The target was a sigma-70 family RNA polymerase sigma factor from Paenibacillus larvae.

Target sequence: MSIGYNPHLGYEDQIIPAYEKMVHSVARKYRSCIGAGLDYDDLVSVGMIGLIQAFRNYDPDRLNRKVSSFSTYAFNMIKWSIQRFFGG

Starting binder sequence: MEELERMAERADDAESLYTTLLALGRSISILAADKKASDEQRKELKNLREKVKAVQRALRKDVSVEGAKKAKKKIKEHIEEFKRLFEEILN

Predicted structure:
């Protein structure tokens, strides 16, 4: 087991918990899409994967000019992760 | 079944643990819907599903090395219980 590090953000285990509420806020918007065999905890888990990927890939020196903050980048990555999970 | 065991063994960070938990949860739900499963076996699978959700929640609260290790241990335990039920229902 290892802890990720991003030079722009710090250590994964310090940063990820700070954004858990954002994951919940996005996941709540897709609660009505839950079908048989899934539940809200699954949506949150999918969103957490998106957040972790955002943490690991965030590089403001390489992102396009539209996305400069980690909050904006993470929000979009979480949303995309959940949308892809539903095949969207 | 072999894929779940491989995923759990290879899981070494929070991302891979969440991916494994999602796969396990889906596998439990699919087996619980199988017509070969008895009412008692479906109840056991429902209880196992709740245990998997508990691991998902615990991992969100503690993504440290120690939290990830604890989650991995629980995931392996729950995969063994799932394997037993899988073999009982489909054998």

All structures and effects on binding were computed, not measured.

## Mutant 1: Q56N/R60S

Q56N/R60S, in binder helix 3, was predicted to be strongly deleterious. Arg60 had formed salt bridges with target Glu20 and Asp41 and lain against Val44 and Met48; serine hardly reached this surface. Asn56 kept glutamine's hydrogen bond to target Ser45 but lost Asp41 and Asp42. Either shortening could have been responsible.

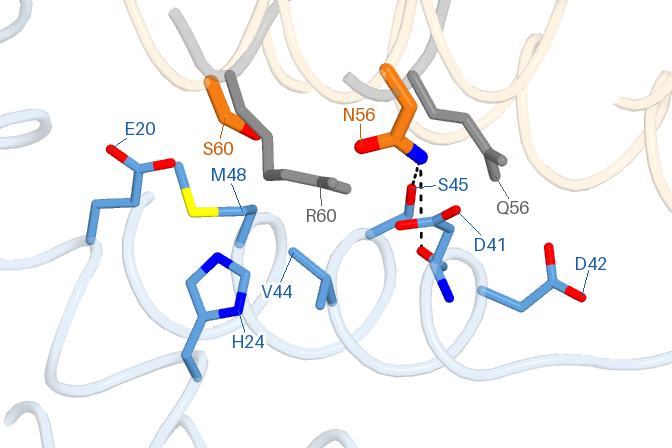
Q56N/R60S near target Glu20, Asp41, Asp42 and Ser45, with old side chains gray, new ones orange and target residues blue. Here and below, any dashes link polar atoms that lie close in one sampled model; the text counts only contacts that most of the models share.

## Mutant 2: K53N

With K53N, also in helix 3, the modelled interaction got stronger. Lysine's salt bridge to target Asp39 became a hydrogen bond, and asparagine also touched Asp41. Binder Arg49 now paired with Asp39, perhaps compensating for the lost charge. This mutant became the template.

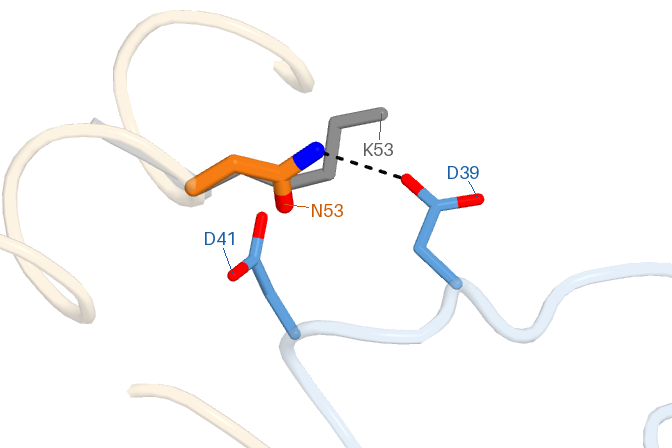
K53N beside target Asp39 and Asp41.

## Mutant 3: V65I

V65I, in helix 4, was predicted to stabilize the complex. Valine had touched target Met1, Ser2 and Ile3, and isoleucine touched only Ile3. However, binder Asp12 gained a backbone hydrogen bond to Ser2 and binder Leu17 met Met1, suggesting a better seated target N-terminus. The replacement was carried forward.

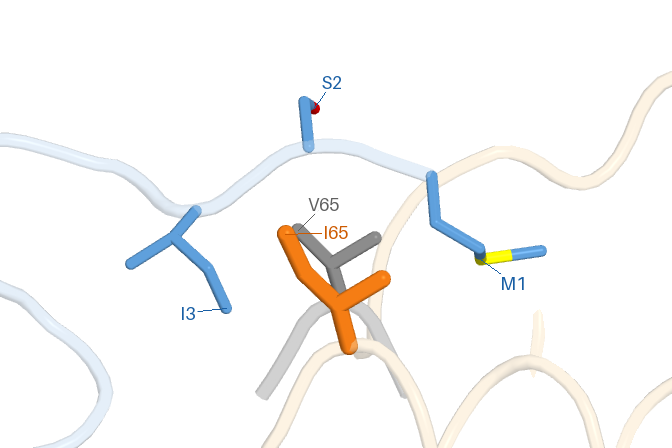
V65I beside target Met1, Ser2 and Ile3.

## Mutant 4: A11W/E15H

The modelled interaction became much weaker with A11W/E15H. In helix 2, His15 kept glutamate's contacts with target Ile49 and Gln53 but lost Ile52 and the salt bridge to Arg56. Trp11, in the preceding loop, found no stable partner, and several contacts with the target N-terminus disappeared. Lost charge and added bulk were both plausible causes.

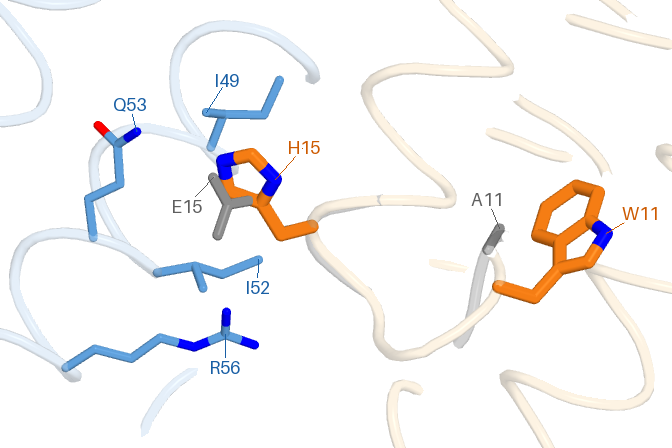
A11W/E15H with target Ile49, Ile52, Gln53 and Arg56.

## Mutant 5: Y18Q

Y18Q, in helix 2, was predicted to destabilize the complex severely. The tyrosine ring had covered target Ser45, Met48, Ile49 and Ile52. Glutamine hydrogen-bonded to Ser45 and touched Ile49 but left the other two, probably a poor trade on this largely hydrophobic patch.

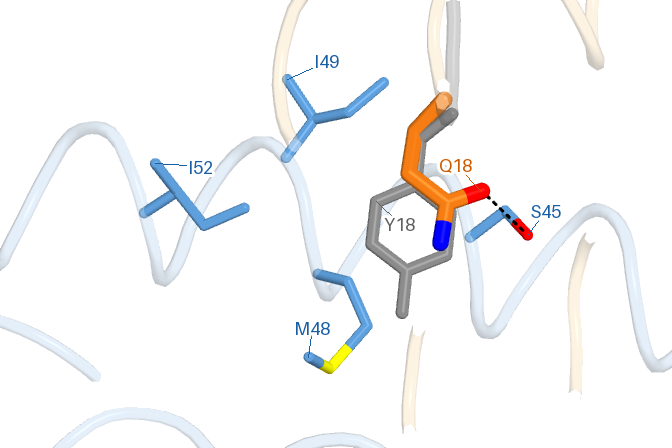
Y18Q against target Ser45, Met48, Ile49 and Ile52.

## Mutant 6: A14R

A14R, early in helix 2, was predicted to be neutral. Arginine, like alanine, only grazed target Glu12 and Ile52, and its charge found no partner. The template was retained.

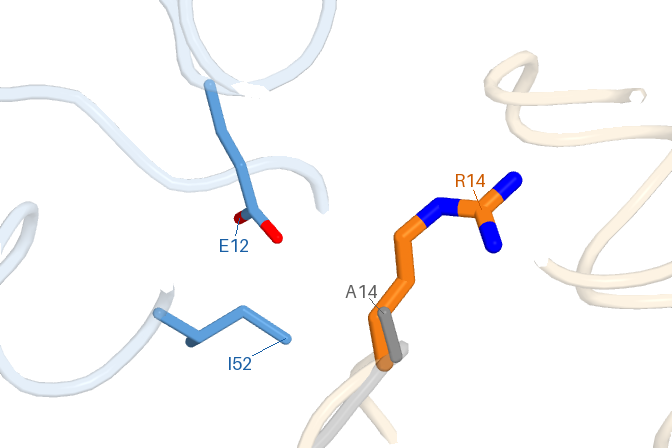
A14R near target Glu12 and Ile52.

## Mutant 7: R60Y/K72V

A large predicted destabilization followed R60Y/K72V. Tyr60 still lay against target Glu20, Val44 and Met48 but could form neither of arginine's salt bridges, although binder Lys61 picked up Glu20. In helix 4, Val72 lost lysine's contact with target Met1. The two effects could not be separated.

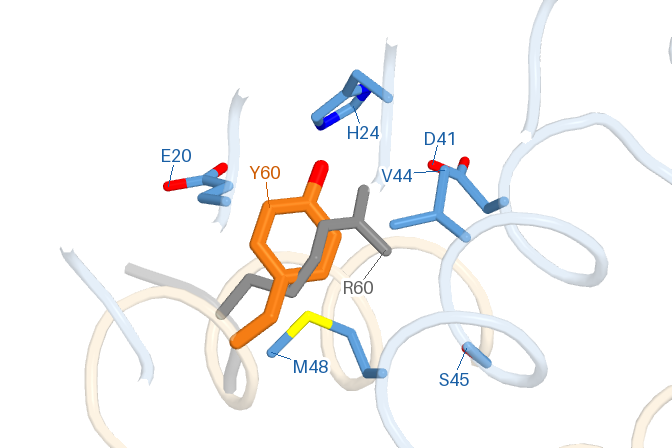
R60Y near target Glu20, Asp41, Val44 and Met48.

## Mutant 8: D12E/R60K

D12E/R60K was predicted to be highly deleterious. Binder loop residue 12 kept its backbone hydrogen bond to target Ser2 and added another. Lys60 preserved arginine's packing and the salt bridge to target Glu20, but not that to Asp41. This suggested that arginine's broad guanidinium group was needed to span both carboxylates, though D12E may have contributed.

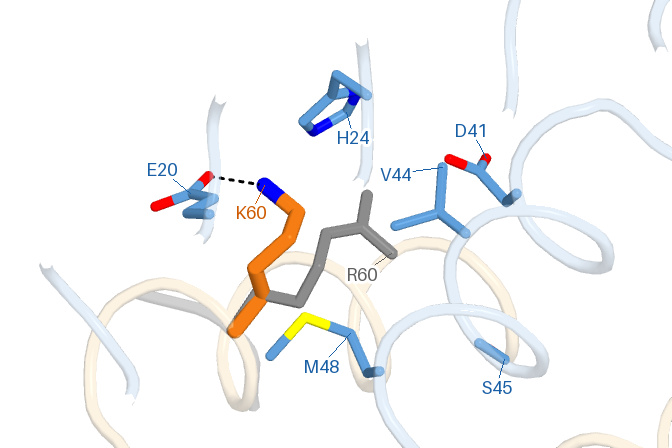
R60K near target Glu20, Asp41, Val44 and Met48.

## Mutant 9: Q56N/R60S

Repeated on the current template, Q56N/R60S made the modelled interaction weaker. Asn56 hydrogen-bonded to target Ser45 and the Asp41 backbone but lost Asp42. Ser60 touched only target Glu20, so both of arginine's salt bridges were again missing.

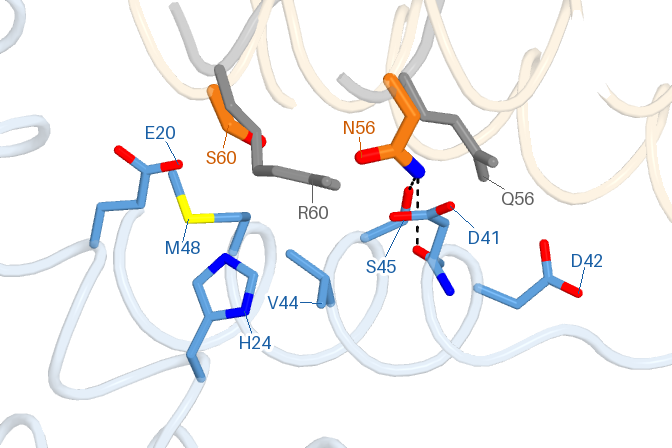
Q56N/R60S near target Glu20, Asp41, Asp42 and Ser45.

## Mutant 10: Q56L/I65N

Q56L/I65N was predicted to destabilize the complex greatly. No reliable binding arrangement emerged, so the new contacts could not be read. In principle, leucine could not reproduce glutamine's hydrogen bonds to target Asp42 and Ser45, and asparagine was a polar partner for target Ile3.

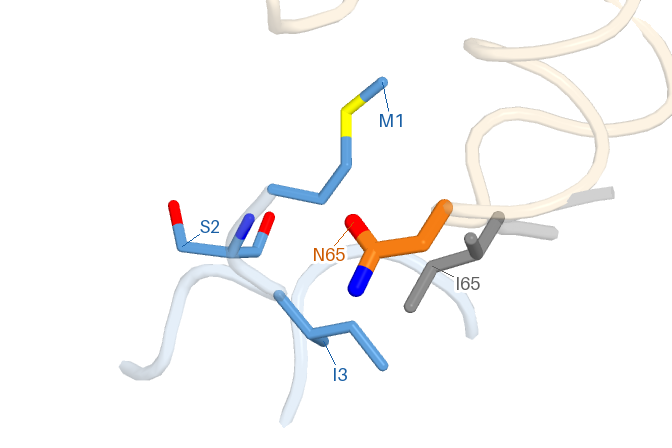
I65N with target Met1, Ser2 and Ile3.

## Mutant 11: N53Y

The predicted effect of N53Y was deleterious. Tyrosine lay across target Asp39, Asp41 and Asp42 and hydrogen-bonded to Asp42. However, Asp39 lost both asparagine's hydrogen bond and its salt bridge with binder Arg49, suggesting that the ring disturbed this polar network.

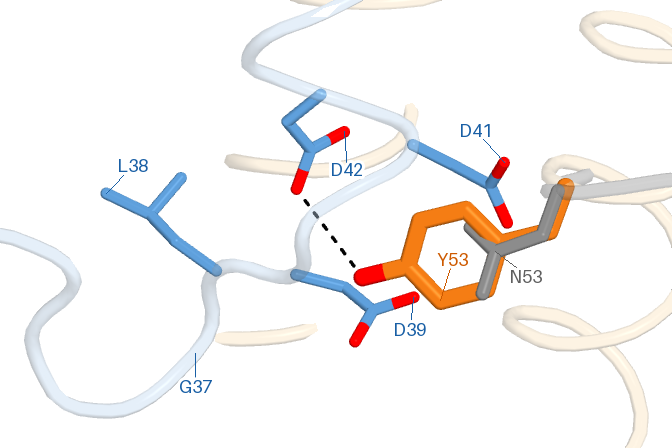
N53Y beside target Asp39, Asp41 and Asp42.

## Mutant 12: D12E/L22F

With D12E/L22F, the modelled interaction got far weaker. In helix 2, Leu22 had fitted against target Asp42, Ser45 and Val46; phenylalanine left Ser45 and reached Leu38 and Phe85. Binder Glu12 kept the backbone bond to target Ser2 and added one to Met1. The ring may have been too bulky, but neither replacement was tested alone.

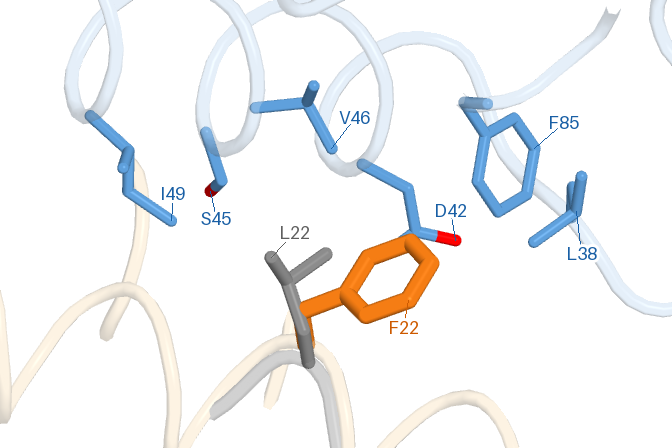
L22F among target Leu38, Asp42, Ser45, Val46 and Phe85.

## Mutant 13: N53K/V63T

N53K/V63T left the predicted stability about the same. Lys53 regained its salt bridge to target Asp39, while binder Arg49 lost its own. In the loop after helix 3, Thr63 kept valine's contacts with target Asp13 and Pro17 and added a hydrogen bond to the Asp13 backbone. This may have offset the return to lysine, but the mutant was not adopted.

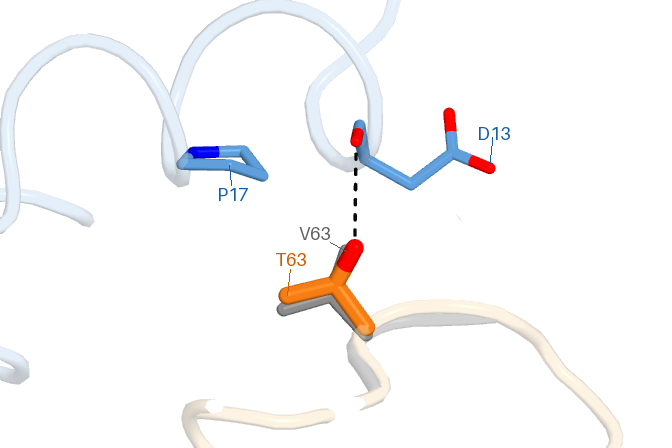
V63T beside target Asp13 and Pro17.

## Mutant 14: D13M

D13M, in the loop before helix 2, was predicted to be strongly deleterious. Binder Asp13 had formed a salt bridge with target Arg56, which methionine only brushed. Binder Asp12, Leu17 and Ala68 also lost contacts with the target N-terminus, so the cost may have come from this wider disturbance.

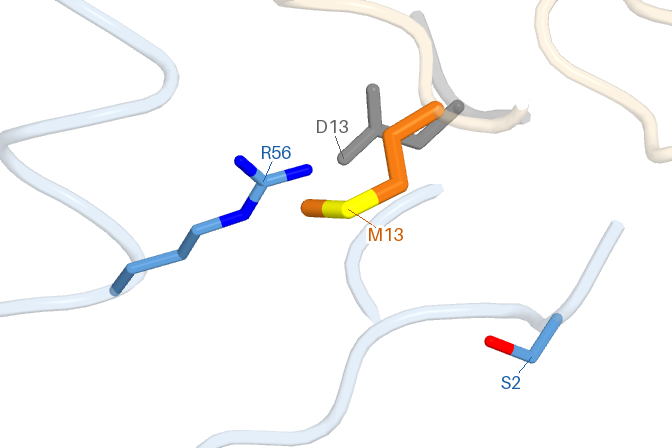
D13M near target Ser2 and Arg56.

## Mutant 15: R49Y

R49Y, in helix 3, weakened the modelled interaction. Tyrosine kept the hydrogen bond to the target Gly37 backbone, but the salt bridges to Asp39 and Asp42 gave way to packing and a hydrogen bond, respectively. This acidic patch appeared to prefer a positive charge.

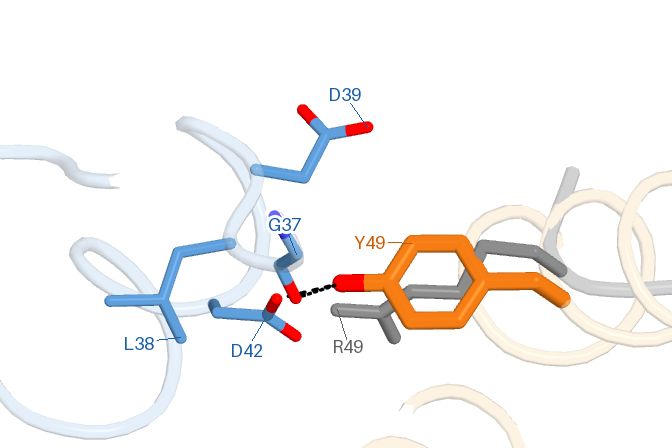
R49Y beside target Gly37, Asp39 and Asp42.

## Mutant 16: D12R

Despite reversing a charge, D12R was predicted to be neutral. The backbone hydrogen bond to target Ser2 persisted and a second formed, consistent with this position binding mainly through its main chain. The template stayed unchanged.

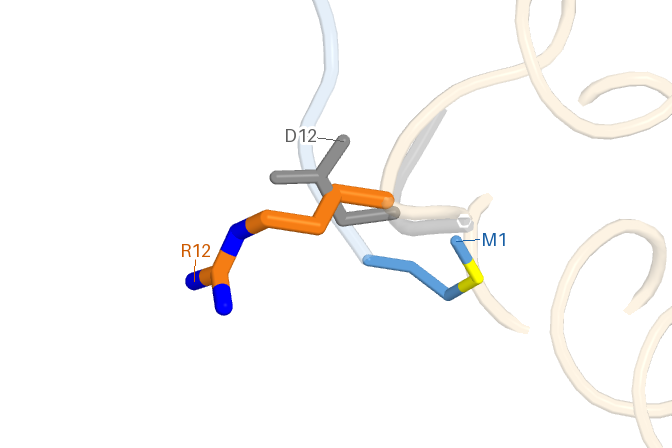
D12R near target Met1.

## Mutant 17: N53F

N53F was predicted to destabilize the complex. Phenylalanine touched target Asp39 and Asp41 but had no hydrogen bond to offer. Binder Arg49 lost its salt bridge to Asp39, and binder Gln56 its bond to Asp42. As with tyrosine, a ring seemed ill suited to these carboxylates.

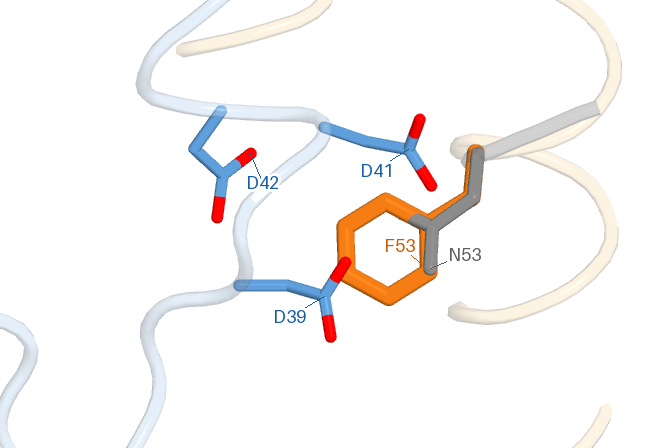
N53F beside target Asp39, Asp41 and Asp42.

## Mutant 18: Y18F/A68L

Y18F/A68L was predicted to be beneficial. Phe18 covered the same target residues as tyrosine (Ser45, Met48, Ile49 and Ile52), suggesting that the hydroxyl was dispensable. In helix 4, Leu68 offered target Met1 a larger hydrophobic partner than alanine, and binder Lys61 gained a salt bridge to target Glu20. Neither replacement could be credited alone, and both entered the template.

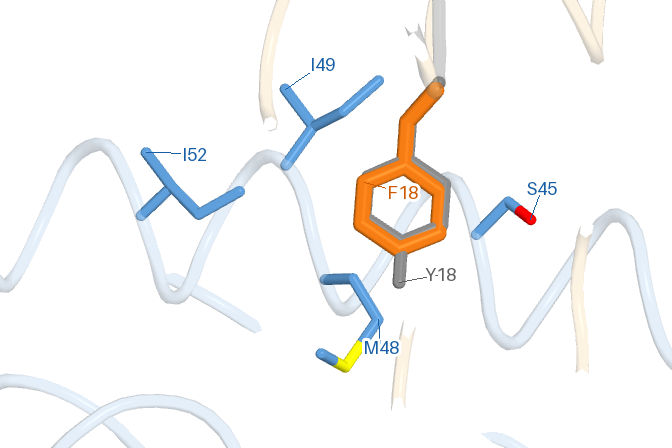
Y18F against target Ser45, Met48, Ile49 and Ile52.

## Mutant 19: D13N

No appreciable change in the modelled interaction accompanied D13N, and the template was kept. Binder Asn13 lost the salt bridge to target Arg56 and only skimmed Ser2. The bridge therefore seemed dispensable, making its loss an unlikely sole explanation for the methionine result.

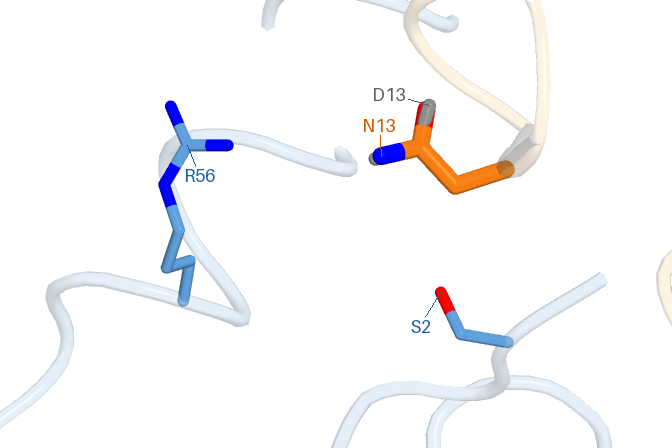
D13N near target Ser2 and Arg56.

## Final design and target preferences

The best design was mutant 18, which carried Y18F/K53N/V65I/A68L. It had a confidently modelled interface and was predicted to bind much more strongly than the starting binder.

Final binder sequence: MEELERMAERADDAESLFTTLLALGRSISILAADKKASDEQRKELKNLREKVNAVQRALRKDVSIEGLKKAKKKIKEHIEEFKRLFEEILN

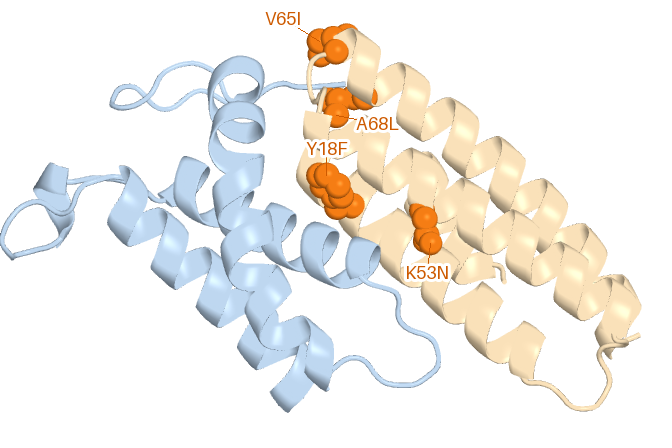
The final complex, with the target pale blue, the binder pale orange and side chains that differ from the start as orange spheres.

On helix 2, the predictions favored an aromatic ring at binder position 18 over target Met48, Ile49 and Ile52, and disfavored glutamine there. Paired replacements also supported keeping binder Leu22 against target Val46 and binder Glu15 opposite target Arg56.

On helix 3, they favored positive and polar side chains facing the target's acidic residues: Arg49 for Asp39 and Asp42, a compact Asn53 for Asp39, Gln56 for Asp42 and Ser45, and Arg60 spanning Glu20 and Asp41. Tyrosine at 49 and aromatic rings at 53 were best avoided. Every mutant altered at 56 or 60 fared worse, though each carried two replacements.

At the target N-terminus, the predictions favored hydrophobic partners on helix 4: Ile65 and, less certainly, Leu68. Binder positions 12 and 14 tolerated arginine, while position 13 accepted the small polar aspartate or asparagine but not methionine.